Biochemist: This site on an Rrf2 family transcriptional regulator mixes greasy side chains with lysines and glutamates. How does a small helical binder cover the former while accommodating the charges?

The target: MFSKACEYGIKAAIFIATKSYEDKRVSPKEIAEKINSPQAFTAKILQSLVRNDIVSSVKGAYGGFEIQKNRISQVKLAQIVKAIDGDSIYMAAV

The starting 66-residue binder: DDKKEKVVEKAEIKFQKLLDLLKENKGDKDNEDKYIEVASELFKELKEFIEGGDDPEAIEKFIKLN

Predicted structure:
Amino acid sequence: MFSKACEYGIKAAIFIATKSYEDKRVSPKEIAEKINSPQAFTAKILQSLVRNDIVSSVKGAYGGFEIQKNRISQVKLAQIVKAIDGDSIYMAAV
Amino acid sequence: DDKKEKVVEKAEIKFQKLLDLLKENKGDKDNEDKYIEVASELFKELKEFIEGGDDPEAIEKFIKLN
């Protein structure tokens, strides 16, 4: 079953990829605002994307989320769907 | 089914083309919102096709194909 979380995961991945080509990392707050998703839900989506090696989380003052440039063109739609569906992320509470 | 596989292939091709455009334009901050919206529409088309087919295993088949 395709959840709304998969849509937000795809949107987040595209936003992160766009910023990664600009040599920028983005915070969970910036991602939530860009894709118009609640912050708590966005955090769950990002955790799933990181757990499944689709995006990287970098800690620290200049940290955030990124996808390495040499990996961006290798990201597949099915990877994002598999990550989020397998982690059973739902917006039922919203 | 050849029709399901073709729709899945089209969706992946469109997604890959979107990523290729991002690479060529080095992010293209002026069109950032358009890229995000195109990706959202692509997913909605795929979701409606797979869920509309009344196949409860459609998501698993999509994942296994990729």

Structural biologist: Its first two helices supply most of the contacts. All structures and binding effects here are computed, not measured. Each variant is compared with the parent, the best design so far.

Biochemist: Take Gln16Asn/Leu19His/Lys26Leu/Glu51Leu. Gln16 and Glu51 hydrogen-bond to the target backbone, Leu19 rests on target Ile72, Ser73 and Val75, and Lys26 grazes target Tyr21. What happens to binding?

Structural biologist: Predicted binding drops sharply, with no reliable pose. Lost hydrogen bonds and a polar ring on a greasy patch are plausible causes.

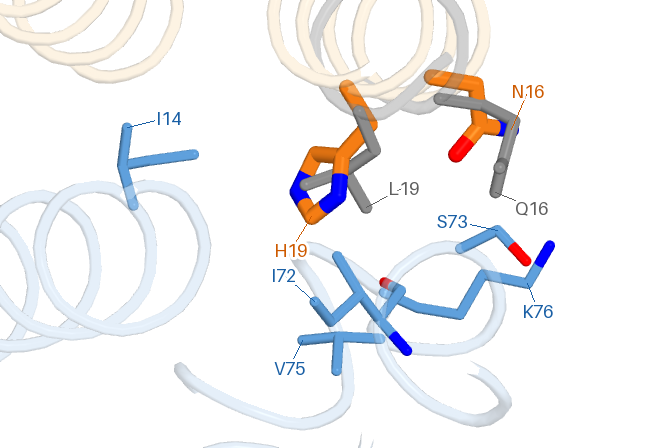
Leu19His and Gln16Asn near target Ile72, Ser73 and Val75, with old side chains gray, new ones orange and target residues blue. The close-ups each come from a single predicted structure, whose polar contacts are dashed; a bond that most other predictions lack is treated as absent in the text.

Biochemist: Evaluate Phe15Leu/Ala39Lys/Glu51Phe/Ile63Tyr. Phe15 nestles among target Ile14, Val75, Lys76 and Leu77. Ala39 meets target Ile14, Glu51 target Phe2, and Ile63 target Lys82.

Structural biologist: A far worse binder, by prediction, without a credible placement. Leucine may underfill the pocket, while lysine brings charge against hydrocarbon.

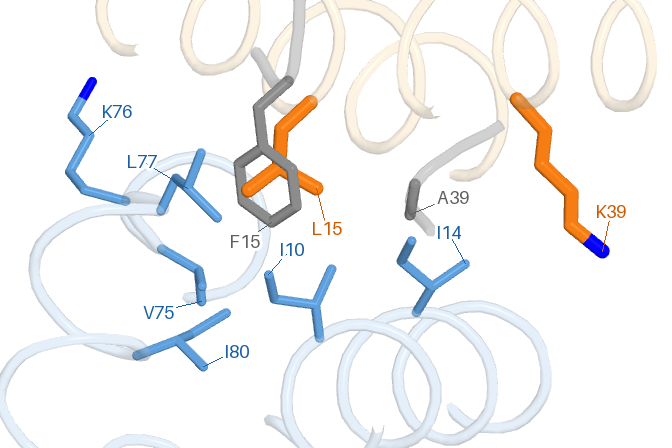
Phe15Leu and Ala39Lys around target Ile14, Val75 and Leu77.

Biochemist: Is Glu12Arg/Leu19Tyr/Lys23Trp deleterious? Glu12 hydrogen-bonds to the backbone of target Leu77 and Ala78, Leu19 covers target Val75, and Lys23 leans on target Tyr21.

Structural biologist: Yes, severely in the model, and docking becomes uncertain. Arginine cannot replace a carboxylate as an acceptor for backbone amides, though the two new rings could also interfere.

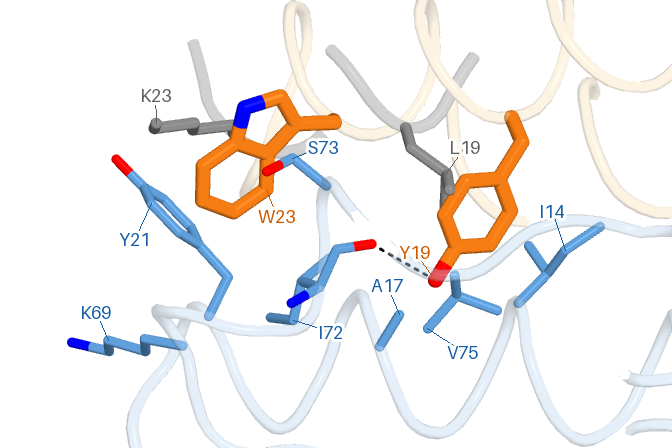
Leu19Tyr and Lys23Trp near target Tyr21, Ile72 and Val75.

Biochemist: Where does Ala11Met/Glu12Met/Phe15Gln/Ile36Arg stand? Ala11 brushes target Leu77, which Glu12 and Phe15 also contact. Ile36, in helix two, touches the target's Lys11, Phe15 and Lys34.

Structural biologist: Far behind the parent in predicted binding, with no dependable pose. Glutamine probably suits the oily pocket poorly, and arginine would face two lysines.

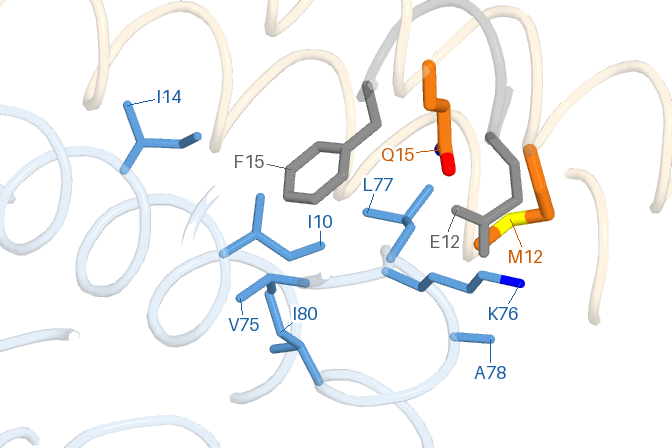
Phe15Gln and Glu12Met, laid onto the parent's pose, near target Ile14, Leu77 and Ala78.

Biochemist: Would Gly27Asp/Lys29Glu/Ile63Met be an improvement? In the loop, Gly27 skims target Glu22 and Lys29 bonds to it through backbone. Ile63 touches target Lys82.

Structural biologist: It is predicted to be a lateral change. Asp27 nears the like-charged target Glu22 and Glu29 disengages, while Met63 adds target Val81. Gains and losses may cancel.

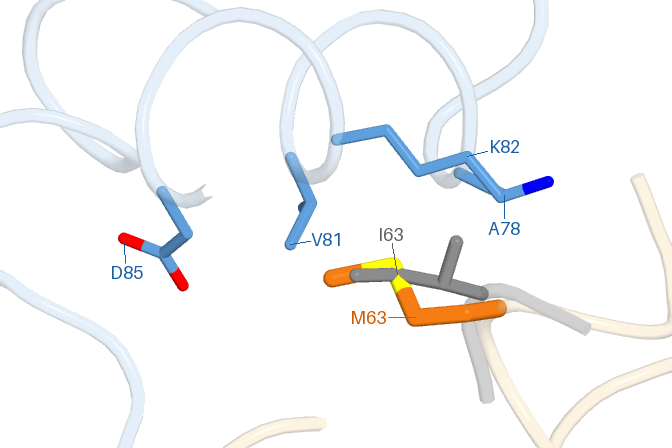
Ile63Met beside target Val81 and Lys82.

Biochemist: The binder's last residue, Asn66, lies against target Ala78. With Asn66Asp, which way would binding move?

Structural biologist: Upward, the prediction says, so this becomes the parent. Asp66 has no lasting target contact, and helix three loses others. The contacts do not explain the gain.

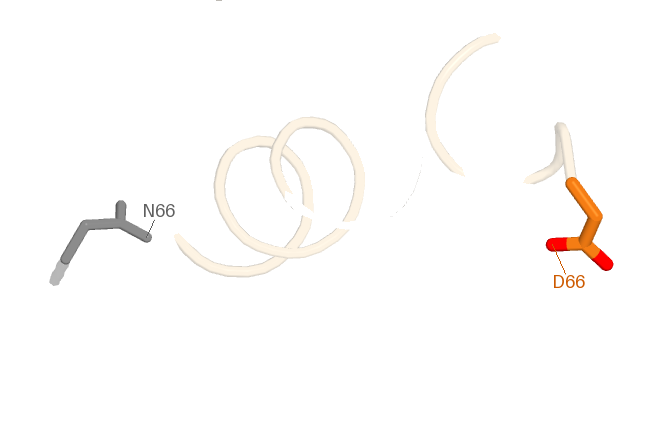
Asn66Asp, with the old binder laid onto the new pose and no target residue close enough to draw.

Biochemist: What does Phe15Tyr/Gly27Lys/Tyr35Phe/Lys47His do? Phe15 occupies its pocket, Gly27 and Tyr35 graze target Thr18, and Lys47 lies along target Phe2.

Structural biologist: Computed binding falls steeply, leaving no trustworthy pose. Burying a hydroxyl at position 15 may be costly, but nothing isolates it.

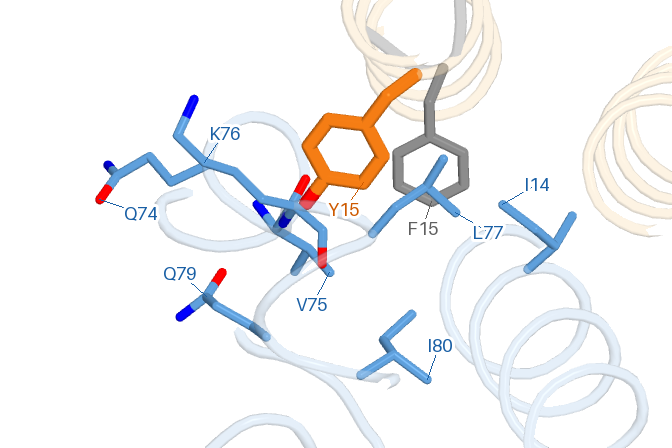
Phe15Tyr, laid onto the parent's pose, near target Ile14, Val75 and Leu77.

Biochemist: Is Glu12Arg/Leu22Lys/Ala39Pro/Glu51Tyr better, worse or equivalent? Both glutamates bond to target backbone, Leu22 touches target Tyr21, and Ala39 target Ile14.

Structural biologist: Much worse in the model, which finds no convincing placement. Both carboxylates disappear, and proline probably disrupts helix two.

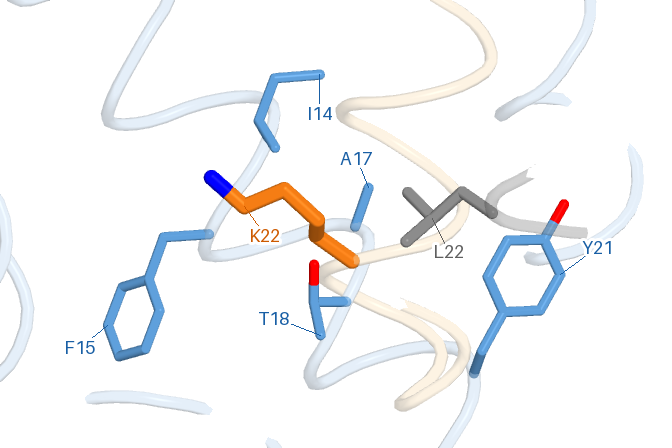
Leu22Lys, laid onto the parent's pose, near target Ile14, Thr18 and Tyr21.

Biochemist: Does Glu12Arg/Phe15Trp/Lys26Arg/Phe43Leu hurt? Glu12 and Phe15 flank target Leu77, Lys26 grazes target Tyr21, and Phe43 covers target Phe2, Cys6, Glu7 and Ile10.

Structural biologist: Yes, a large loss is predicted. Trp15 reaches target Ile10 and Ile80, but Arg12 disengages and Leu43 loses target Cys6. The extra packing apparently cannot compensate.

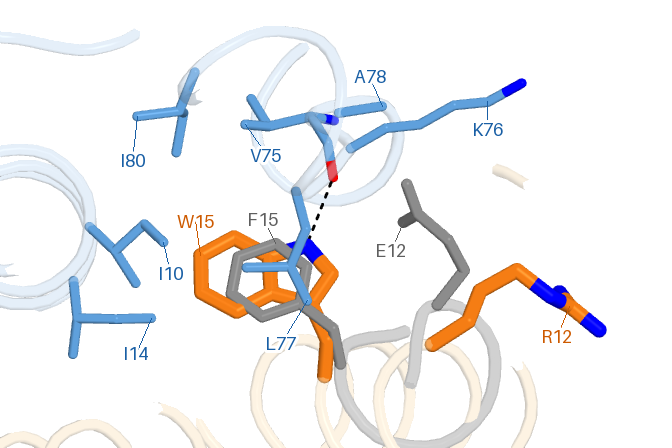
Phe15Trp and Glu12Arg near target Ile10, Leu77, Ala78 and Ile80.

Biochemist: Where would Leu22Ile/Ile36Val/Gly53Pro stand? Leu22 touches target Tyr21, Ile36 meets the target's Lys11, Ile14, Phe15 and Lys34, and Gly53 is in a loop off the interface.

Structural biologist: Ahead in predicted binding, and all three carry forward. Ile22 spans target Ile14, Thr18 and Tyr21, while Val36 keeps the target's Lys11 and Phe15. Closer fit or a proline-stiffened loop could be responsible.

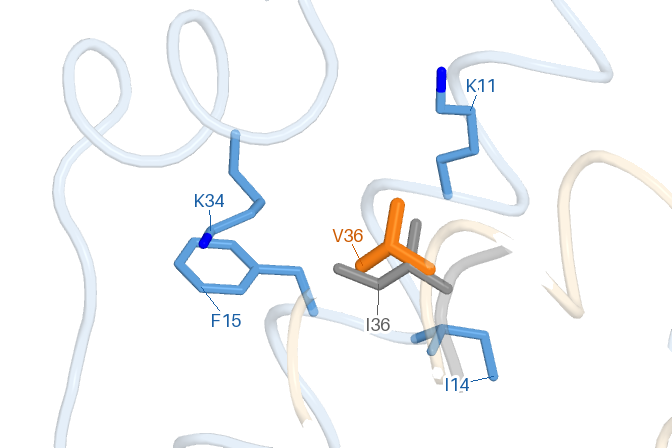
Ile36Val beside the target's Lys11, Ile14, Phe15 and Lys34.

Biochemist: Would Ile22Tyr/Lys29Phe/Lys44Tyr improve on that? Ile22 has those three contacts, Lys29 its backbone bond to target Glu22, and Lys44 a salt bridge to target Glu7.

Structural biologist: No, the model shows a major setback and no settled pose. Tyrosine may crowd position 22, and the salt bridge cannot survive.

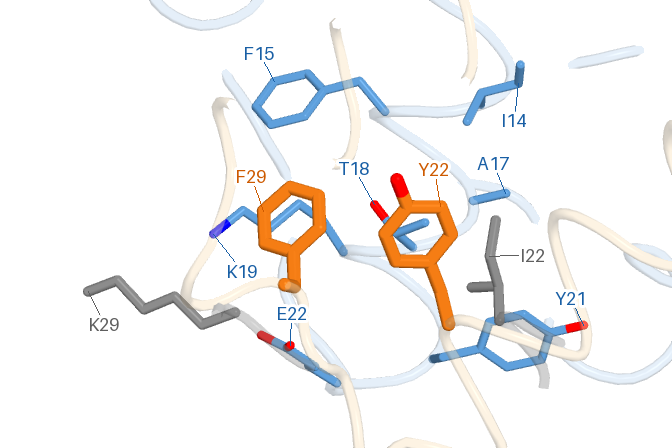
Ile22Tyr and Lys29Phe near target Thr18, Tyr21 and Glu22.

Biochemist: Suppose the parent acquires Leu18Phe/Val36Ala/Ala39Tyr/Lys44Trp. Leu18 and Ala39 touch target Ile14, Val36 the target's Lys11 and Phe15, and Lys44 target Glu7. Which direction?

Structural biologist: Steeply downward, by prediction, with the docking unresolved. Two new rings probably overfill the space around target Ile14.

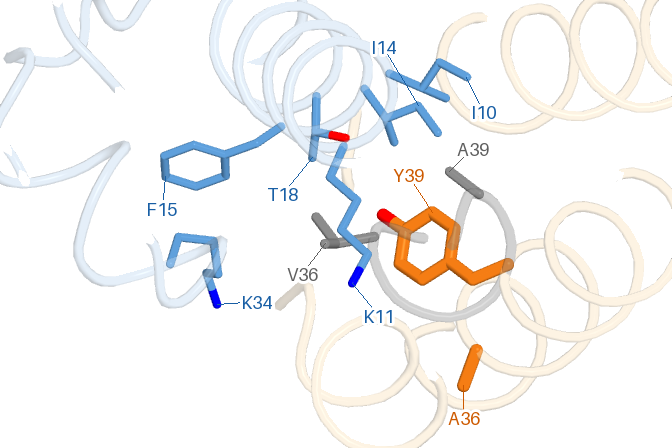
Ala39Tyr and Val36Ala near the target's Lys11, Ile14 and Phe15.

Biochemist: What happens with Ile63Leu? Ile63, in helix three, now has no persistent target contact.

Structural biologist: Predicted binding stays put. Leu63 also stays clear of the target, as one might expect for a conservative swap there.

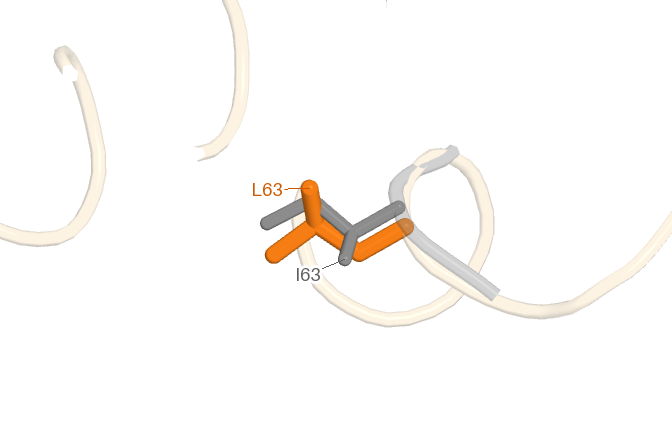
Ile63Leu, with no target residue near enough to draw.

Biochemist: Evaluate Val36Asp/Phe43Asn/Leu46Arg. Val36 touches the target's Lys11 and Phe15, while Phe43 and Leu46 share target Phe2.

Structural biologist: A much worse binder in the calculation. The pose shifts and all three positions lose contact, presumably because polar groups replace helix two's greasy face.

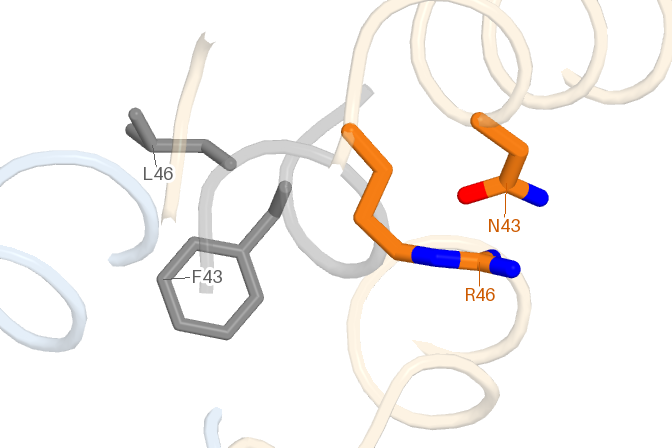
Phe43Asn and Leu46Arg, with the old binder laid onto the new pose and no target residue within drawing range.

Biochemist: Is Phe15Tyr/Lys44Ala/Lys47Arg deleterious? Phe15 sits in its pocket, Lys44 pairs with target Glu7, and Lys47 both rests on target Phe2 and bonds to its backbone.

Structural biologist: Yes, predicted binding weakens. Tyr15 trades target Val75 and Lys76 for Ile10 and Ile80, the salt bridge goes, and Arg47 keeps only the packing. Any of these could contribute.

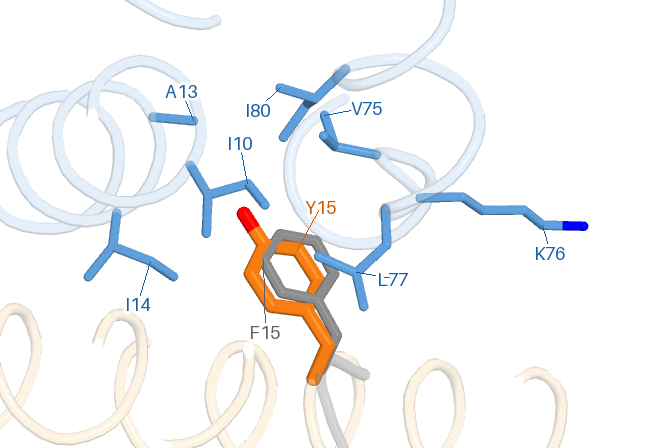
Phe15Tyr among target Ile10, Ile14, Leu77 and Ile80.

Biochemist: Where does Leu19Ala/Phe43Tyr/Ile50Phe fall? Leu19 touches target Ile14 and Val75, and Phe43 and Ile50 both meet target Phe2.

Structural biologist: Level with the parent in the model. Ala19 loses contact, Tyr43 adds a hydrogen bond to the backbone of target Ser3, and Phe50 reaches target Ile89, Tyr90 and Ala93. The gains may offset the loss.

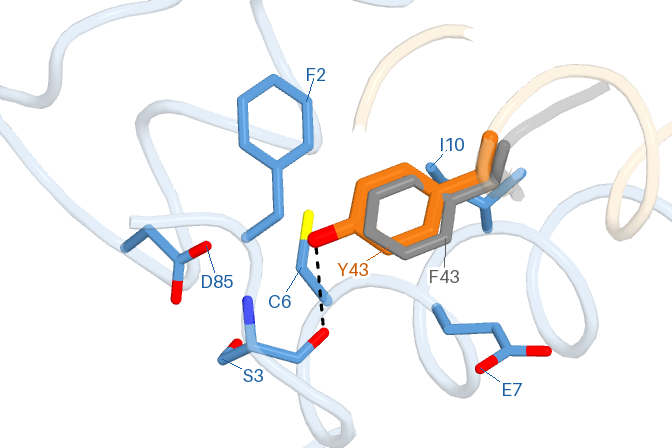
Phe43Tyr near target Phe2, Ser3, Cys6 and Ile10.

Biochemist: Would Gln16Arg/Lys23Arg/Val36Leu help? Gln16 now only brushes target Ser73, Lys23 leans on target Tyr21, and Val36 on the target's Lys11 and Phe15.

Structural biologist: Predicted binding barely changes. Arg16 bonds to the backbone of target Ser73 and Leu36 adds target Ile14 and Lys34. Other contacts vanish, including Lys44's salt bridge, perhaps evening things out.

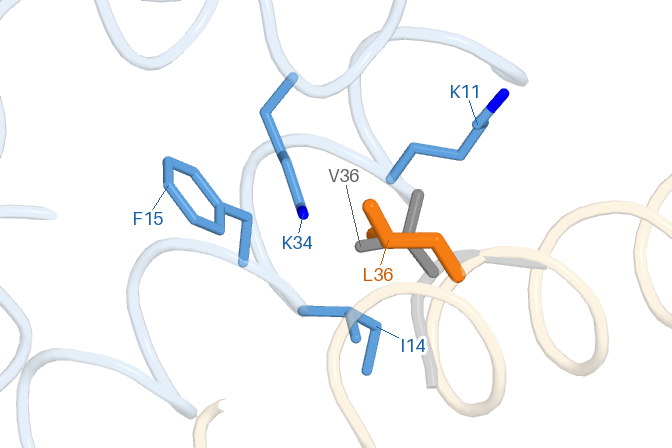
Val36Leu beside the target's Lys11, Ile14, Phe15 and Lys34.

Biochemist: And Lys23Arg alone, where lysine lies against target Tyr21?

Structural biologist: Computed binding stays flat. Arginine meets the same ring, so either long cation seems adequate.

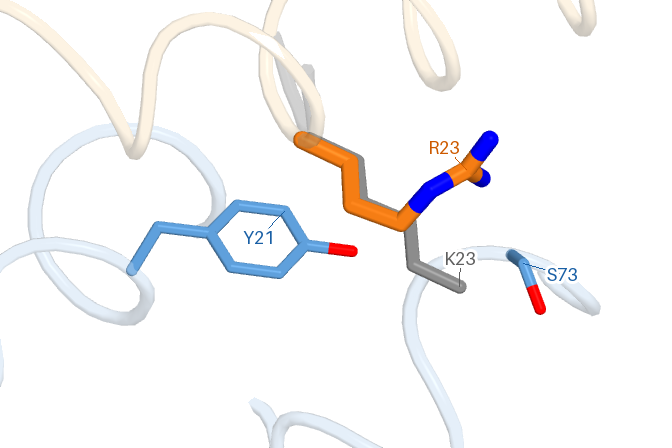
Lys23Arg near target Tyr21 and Ser73.

Biochemist: What happens with Lys23Arg/Leu42Ile/Phe62Trp/Ile63Leu? Of these, only Lys23 steadily touches the target, at Tyr21.

Structural biologist: Predicted binding increases, and all four are kept. Arg23 stays on target Tyr21, Ile42 grazes target Leu77, and Gln16 gains a hydrogen bond to target Lys76. Lys23Arg and Ile63Leu were each neutral alone, which points to Leu42Ile, Phe62Trp or the combination, perhaps through the binder's internal packing.

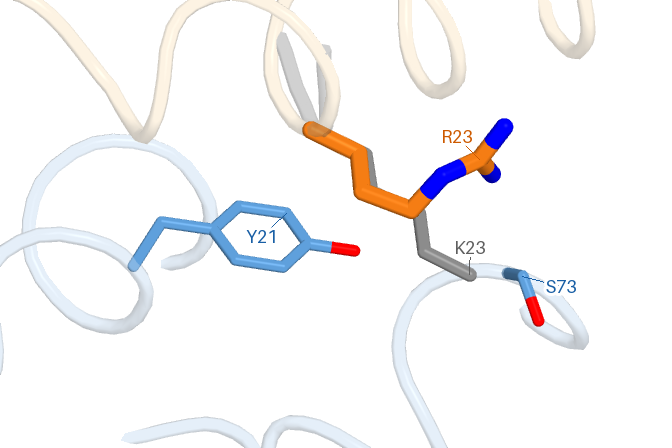
Lys23Arg in the four-mutation variant, near target Tyr21 and Ser73.

Biochemist: Which design is best overall?

Structural biologist: That one, with a confidently modelled interface and predicted binding far above the start. It carries Leu22Ile/Lys23Arg/Ile36Val/Leu42Ile/Gly53Pro/Phe62Trp/Ile63Leu/Asn66Asp.

Its sequence: DDKKEKVVEKAEIKFQKLLDLIRENKGDKDNEDKYVEVASEIFKELKEFIEGPDDPEAIEKWLKLD

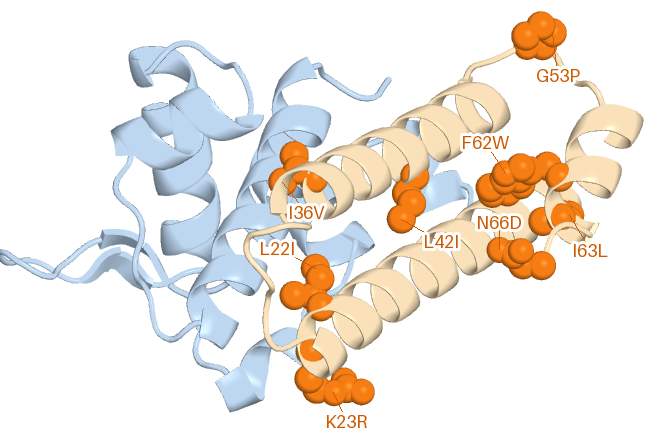
The final complex, target pale blue and binder pale orange, with side chains that differ from the start as orange spheres.

Biochemist: So what does this target want?

Structural biologist: The predictions favor phenylalanine at binder position 15, between target Ile14 and Leu77, and an aromatic ring at 43, with hydrophobic neighbors at 46 and 50 around target Phe2. They favor aliphatic side chains at 18, 22 and 36, and a small one at 39. Around that core, Glu12 and Glu51 hydrogen-bond to target backbone, Glu32 and Asp33 pair with target lysines, and lysine or arginine at 23 lies on target Tyr21.

Variants that replace Glu12 or Glu51, crowd target Ile14 or put charge into the greasy face all fare badly in the models, although those mutations always come in groups. The predicted gains come from mostly conservative changes, several outside the interface, that leave the main anchors intact.